The target is large ribosomal subunit protein eL31 from a Candidatus Aenigmatarchaeota archaeon.

Target sequence: MVEANERIYTIPLRKAKKKPGNKRAKAAIKVINEFVERHMKAEIIKLDNPVNEYIWERGAHKIPSKVKVKVTKHENTAKVILFQK

Starting nanobody, numbered sequentially along the chain: QVQLVESGGGSVQAGGSLRLSCAASGYTYSVNGMGWFRQAPGKEREGVAALLTYSDKTYYADSVKGRFTVSLDNAKNTVYLQMNSLKPEDTALYYCAAATITTRYWDEEKFYDYWGQGTQVTVSA

Predicted starting complex, target first:
Amino acid sequence: MVEANERIYTIPLRKAKKKPGNKRAKAAIKVINEFVERHMKAEIIKLDNPVNEYIWERGAHKIPSKVKVKVTKHENTAKVILFQK
Amino acid sequence: QVQLVESGGGSVQAGGSLRLSCAASGYTYSVNGMGWFRQAPGKEREGVAALLTYSDKTYYADSVKGRFTVSLDNAKNTVYLQMNSLKPEDTALYYCAAATITTRYWDEEKFYDYWGQGTQVTVSA
Repeated sequence: MVEANERIYTIPLRKAKKKPGNKRAKAAIKVINEFVERHMKAEIIKLDNPVNEYIWERGAHKIPSKVKVKVTKHENTAKVILFQK
Repeated sequence: QVQLVESGGGSVQAGGSLRLSCAASGYTYSVNGMGWFRQAPGKEREGVAALLTYSDKTYYADSVKGRFTVSLDNAKNTVYLQMNSLKPEDTALYYCAAATITTRYWDEEKFYDYWGQGTQVTVSA
């Protein structure tokens, strides 16, 4: 009955790219956390290490335009896994 | 593999101020929350203040609201606890902690993956 707690999203990071350069990577992490909280109604969010690495791999000021993730939710906890780079 | 090192503890008279620092090193990309806990002799460790590293959200225990301020210097990966108007009941060993998750349950120890060794704060009457 509760098998529909897995979703795939492509999260646009356009709002984060508008921030001052040295703040863009942190802004991307914020966008991802808020997106997952809102769409999955999650109170605890864990970004898998590859998600963090994808956002930060070119430094604080050079971030991707979007990130594709698989989000699985158990109770109030959402785990966010990188689905493609 | 995150290491946390606290500093800034000491002795002060009631009404005084102290500023604690907690320097984080290692794989800090994964750290989404940082907080301060304290433990007085014979008592359980309790949450004092915390923040989310990617935003301006901060959290405080009721007993310290208006007196303590938690802040983060991202360039130095260092979280601070400014403690003003100190009272004898603030006497405790203060611990820095770091979490790899995002949660509003900021004061629950089980959500923090990394811990410092603690720094003593003593407030005399």

All structures and binding effects described here were computed, so however plausible they seem, they are unmeasured predictions.

The first round made Y54F in CDR2 and T100N in CDR3, and the result was expected to be a much weaker binder than the starting design. The binder's Tyr54 had rested against the helical target residues Ile29, Lys30 and Asn33, while its Thr100 only grazed the target's Lys46. Phenylalanine kept the ring but lacked the hydroxyl. No reliable complex could be modelled, so neither mutation could be blamed individually.

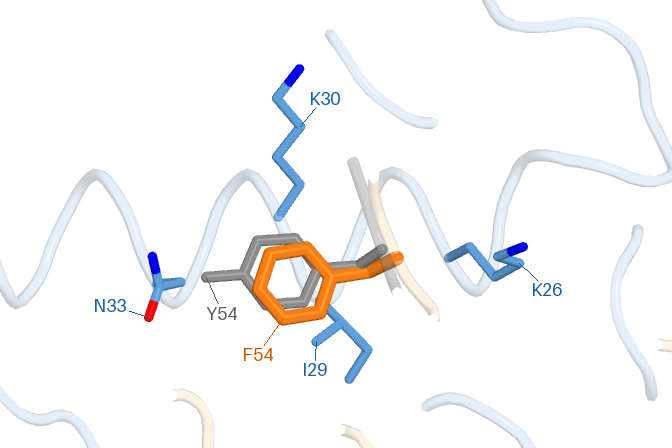
Y54F is shown near target Lys26, Ile29, Lys30 and Asn33, with the old side chain gray, the new one orange and target residues blue. In every panel, a dashed line is a polar contact in that particular model; the text counts only contacts that most of the models share.

Round two, again from the starting design, combined Y54N with Y105T in CDR3 and was computed to be highly unfavorable. The binder's Tyr105 had lain against the target's loop residue Glu43 and hydrogen-bonded to it. Both mutations replaced a broad ring with a short polar group, plausibly removing contact surface at separate sites, and the binding position became uncertain.

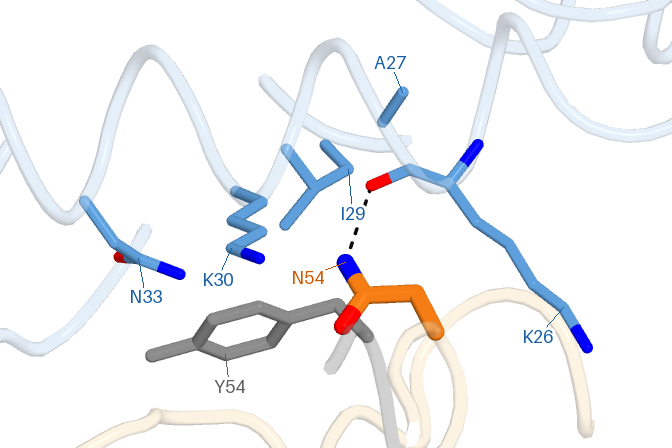
Y54N is shown with target Lys26, Ile29, Lys30 and Asn33.

Y29H in CDR1 and L52R in CDR2 came next, and together they were expected to help. The binder's His29 lay against target Trp56 as the tyrosine had. Leu52 had made no lasting contact, whereas the long, positive Arg52 formed a salt bridge with target Glu37, a likely source of the gain. Elsewhere, the binder's Arg104 gained a backbone hydrogen bond to Glu43, and its Tyr27 lost a hydrogen bond to target Glu53. Both mutations were carried forward.

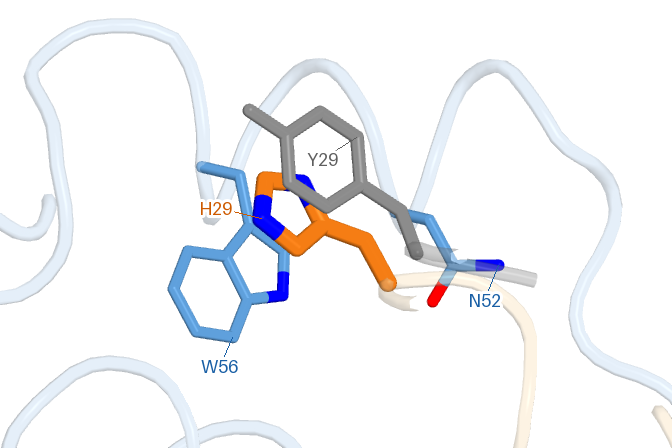
Y29H is shown beside target Asn52 and Trp56.

In round four, the CDR2 mutations T53Y and Y54Q gave what was expected to be a far weaker binder than the best design so far. The binder's Thr53 had only brushed target Lys26. A bulky ring there may have crowded the helix, or glutamine may have covered Ile29 and Lys30 less well than Tyr54 did. Without a dependable model of the complex, both explanations remained guesses.

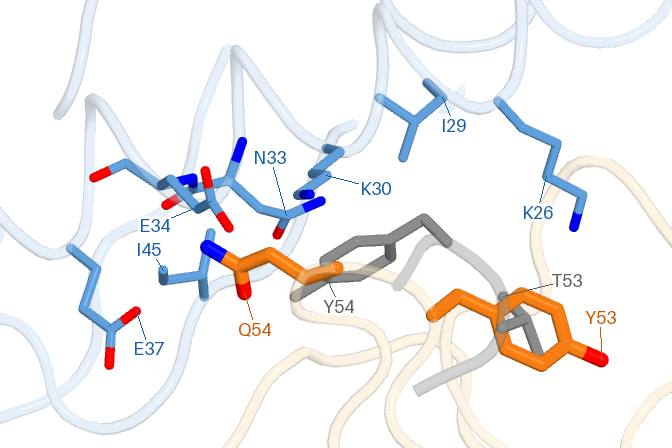
T53Y and Y54Q are overlaid on the earlier design's pose near target Lys26, Ile29, Lys30 and Asn33.

Round five paired Y54L with F111L in CDR3 and was computed to be unfavorable. Leucine at binder position 54 still met target Ile29 and Lys30, and touched Lys26 in place of Asn33. At position 111, however, it lost the contact that phenylalanine had made with Ile44 on the target's strand, probably for lack of reach. The binder's Thr103 picked up contact with Ile44, but its Ser55 left Lys30. Both leucines were discarded.

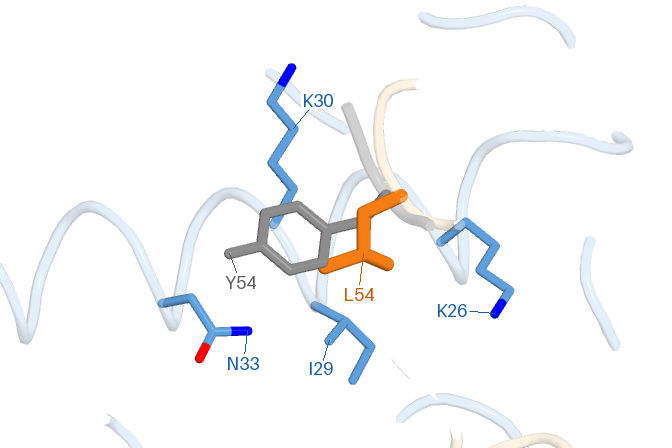
Y54L is shown against target Lys26, Ile29, Lys30 and Asn33.

The CDR3 mutations I101L and T103A, tried in round six, were expected to hurt badly. The binder's Ile101 had nestled against target Ile44 and Lys46, with Thr103 lightly touching Glu43 and Ile44. Isoleucine and threonine both branch close to the backbone and favor extended conformations, so replacing them may have loosened the loop along the target's strand. The variant could not be placed with confidence.

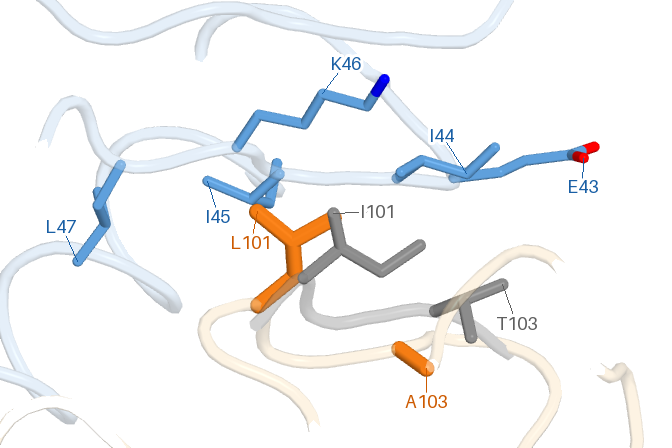
I101L and T103A are shown along target residues Glu43 to Leu47.

Round seven introduced S30Y and N32Y in CDR1, producing what was expected to be a much stronger binder. The original small side chains had hardly reached the target. Tyr30 now lay across target Asn49, Asn52 and Glu53 and hydrogen-bonded to Glu53, while Tyr32 covered target Ile29 and Leu47 and hydrogen-bonded to Asn52. Tyrosine probably suited this mixed surface because it offers both a ring to bury and a polar tip. The backbone of the binder's His29 also bonded to Asn52, although Ile101 slipped off Ile44. This became the best design so far.

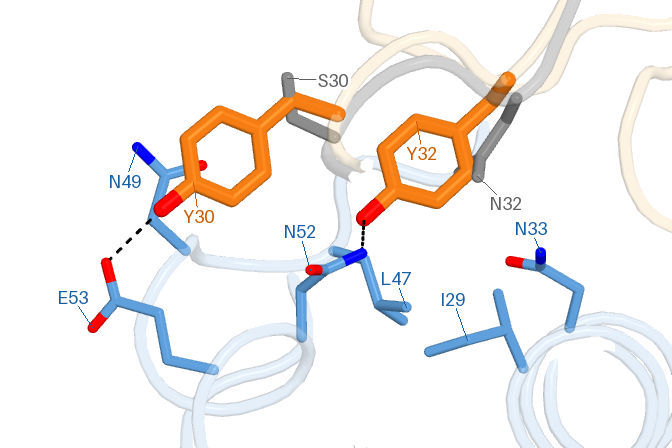
S30Y and N32Y are shown among target Ile29, Leu47, Asn49, Asn52 and Glu53.

With H29N and Y30T in round eight, the nanobody was expected to be a weaker binder. Its Asn29 preserved histidine's contact with target Trp56 and the backbone bond to Asn52. Thr30 touched only Asn52, giving up Asn49 and Glu53, including the hydrogen bond. The lost contacts pointed to the smaller side chain at position 30 as the likelier cause, and the pair was dropped.

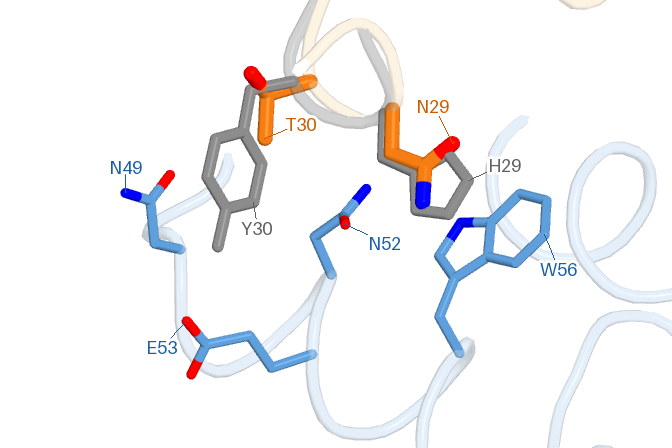
H29N and Y30T are shown with target Asn49, Asn52, Glu53 and Trp56.

Round nine placed T102D and Y105R in CDR3, a combination computed to be favorable. Asp102 kept the backbone pairing with target Ile45 and made a hydrogen bond to Asn33, which threonine had made in only some earlier models. Arg105 still lay against Glu43 but replaced tyrosine's hydrogen bond with a salt bridge, complementing the target's negative charge. The binder's Thr53 and Asp56 engaged target Lys26, through a backbone hydrogen bond and a salt bridge respectively, as its Asn74 let go. Both mutations joined the best design so far.

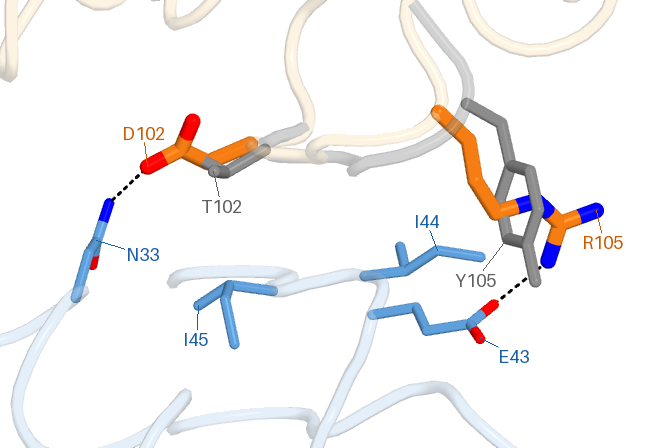
T102D and Y105R are shown with target Asn33, Glu43, Ile44 and Ile45.

R52H and S55D in CDR2 followed in round ten and were expected to hurt severely. The binder's Arg52 had paired with target Glu37, and its Ser55 had sat against Lys30. Histidine, shorter and mostly neutral, was unlikely to sustain that salt bridge. Aspartate might have attracted Lys30 but could also have been repelled by target Glu34. No trustworthy placement emerged to test these ideas.

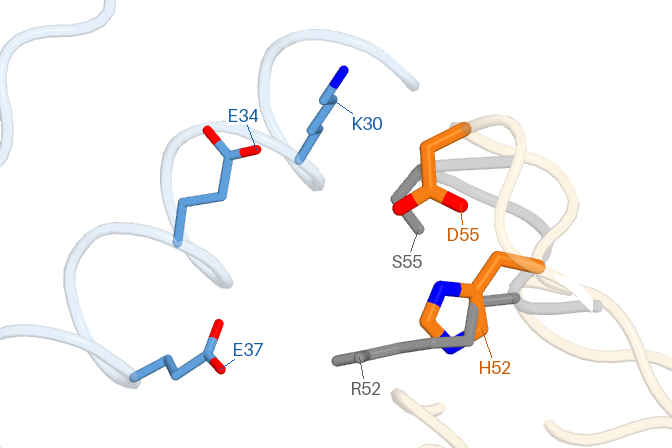
R52H and S55D are shown near target Lys30, Glu34 and Glu37.

Round eleven restored two starting residues through Y30S and D102T, a change computed to be strongly unfavorable. The binder's Thr102 retained aspartate's bonds to target Asn33 and Ile45, but its Ser30 merely skimmed Asn52. The binder's Tyr54, which in the best design so far touched Lys26 and both contacted and hydrogen-bonded to Trp56, shifted toward Lys30 and Asn33. As in round eight, losing the ring at position 30 looked costly, though the missing aspartate charge may also have mattered.

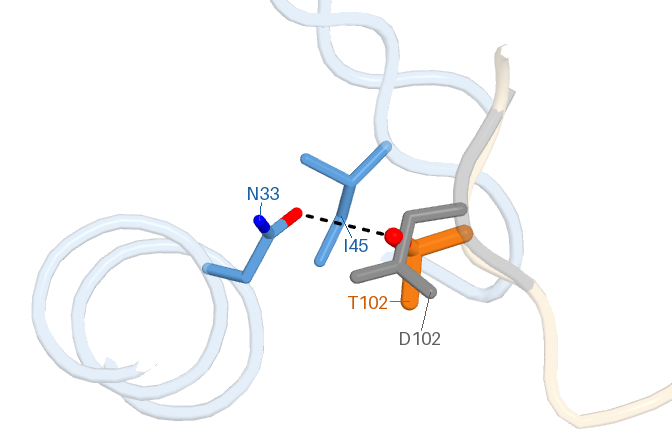
D102T is shown beside target Asn33 and Ile45.

For round twelve the mutations were Y54W and T103K, and the variant was expected to be a far weaker binder. The binder's Tyr54 had fitted among target Lys26, Ile29 and Trp56, where tryptophan may have been too large. Its Thr103 had hydrogen-bonded to the backbone of Glu43 and touched Ile44, a close fit that a long lysine would struggle to copy. The modelling settled on no convincing complex.

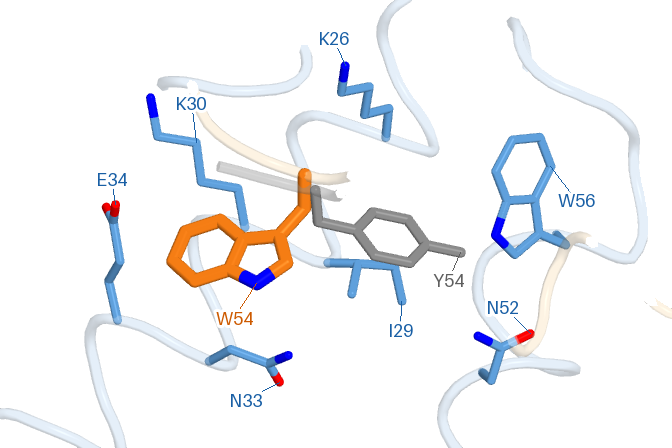
Y54W is superimposed on the earlier design's pose near target Lys26, Ile29, Lys30 and Trp56.

Round thirteen tested H29S with S55K, and the pair was computed to be very unfavorable. Serine offered little surface to replace the binder's His29 against target Trp56. Lysine at binder position 55 would have brought a positive charge next to target Lys30, where serine had been neutral. Either could explain why the docked arrangement became doubtful.

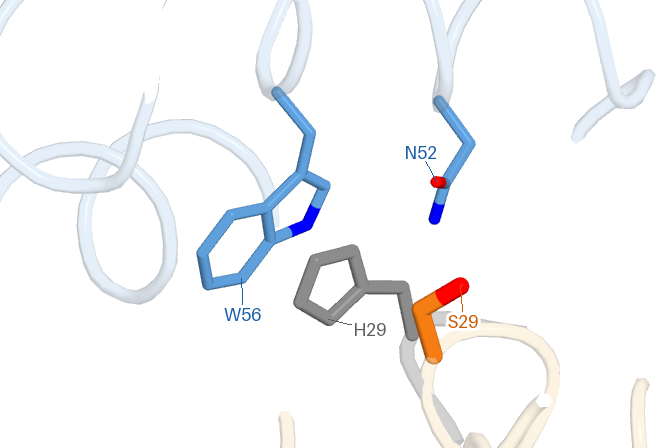
H29S is laid onto the earlier design's pose beside target Asn52 and Trp56.

In round fourteen, D102W and T103D were expected to hurt greatly. The binder's Trp102 lost both the hydrogen bond to target Asn33 and the backbone pairing with Ile45, suggesting that its bulk pushed the loop off the strand. Asp103 still touched Ile44 but, lacking threonine's hydroxyl, no longer bonded to the Glu43 backbone. The binder's Thr53 and Asp56 also lost their bonds to target Lys26.

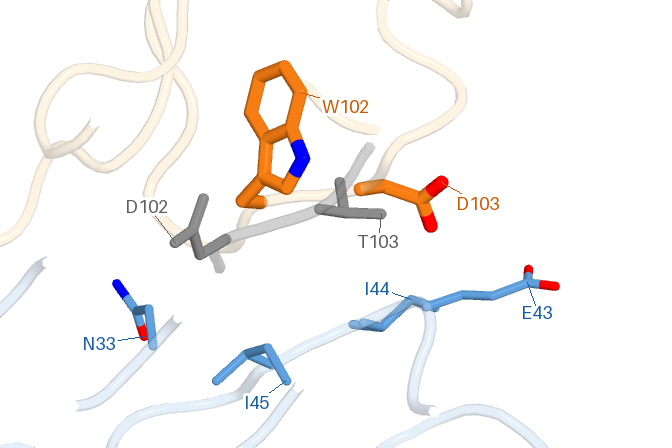
D102W and T103D are shown with target Asn33, Glu43, Ile44 and Ile45.

R104T and R105D, in round fifteen, yielded what was expected to be a much weaker binder. Both CDR3 arginines had formed salt bridges with target Glu43. Thr104 made only a backbone hydrogen bond to it, and Asp105 put a negative charge close to its carboxylate. Exchanging attraction for repulsion was the probable reason for the decline.

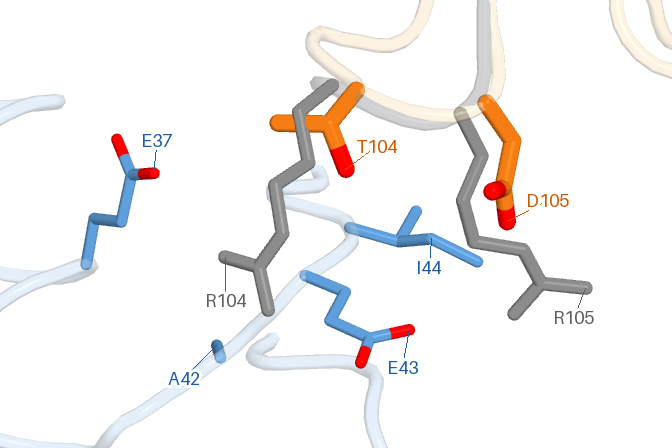
R104T and R105D are shown near target Glu37, Ala42, Glu43 and Ile44.

Round sixteen combined Y27T and H29V in CDR1 and was computed to be highly unfavorable. The binder's Tyr27 had scarcely touched target Asn52, so its contacts explained little, though it may have supported the loop's shape. Valine lacked the flat face that His29 had presented to target Trp56. No credible binding position was found, and the best design so far stood.

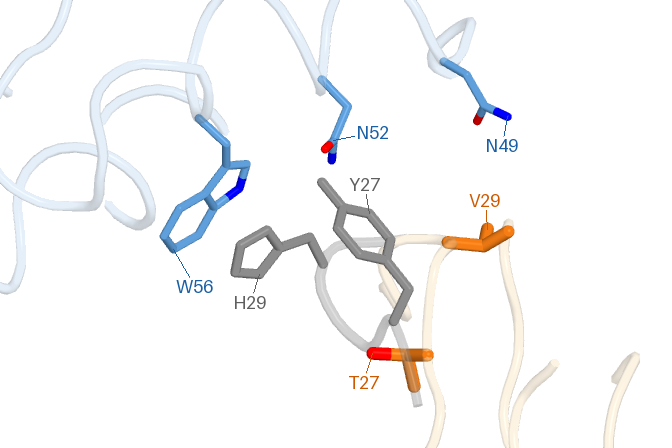
Y27T and H29V are overlaid on the earlier design's pose near target Asn49, Asn52 and Trp56.

The best design overall came from round nine and carried Y29H, S30Y, N32Y, L52R, T102D and Y105R. It was expected to be a much stronger binder than the starting nanobody, and its interface was modelled with confidence.

Final sequence: QVQLVESGGGSVQAGGSLRLSCAASGYTHYVYGMGWFRQAPGKEREGVAALRTYSDKTYYADSVKGRFTVSLDNAKNTVYLQMNSLKPEDTALYYCAAATIDTRRWDEEKFYDYWGQGTQVTVSA

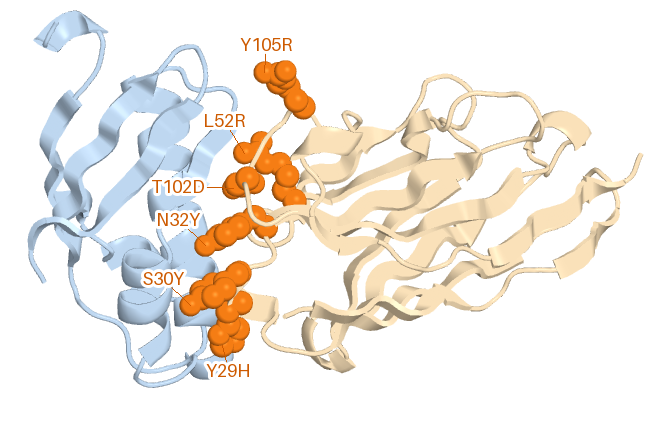
The final complex is shown with the target pale blue, the binder pale orange and the side chains that differ from the start as orange spheres.

Because mutations came in pairs, preferences at single positions remained inferences. On the target's helices and neighboring Leu47, the predictions favored tyrosines at binder positions 30, 32 and 54, covering Ile29, Leu47, Asn49 and Glu53 and hydrogen-bonding to Asn52, Glu53 and Trp56. They also favored a flat side chain such as histidine at position 29 against Trp56. Along the target's strand, they favored Ile101, Thr103 and Phe111 around Ile44, with a compact polar residue at 102 bonding to Asn33 while its backbone paired with Ile45. The preferred charges complemented the target's, with binder Arg52 facing Glu37, Arg104 and Arg105 facing Glu43, and Asp56 facing Lys26. The changes to avoid, by these predictions, were shrinking Tyr30, replacing Tyr54, putting bulk at position 102, placing either charge at position 55 and bringing an acidic side chain near the target's Glu43.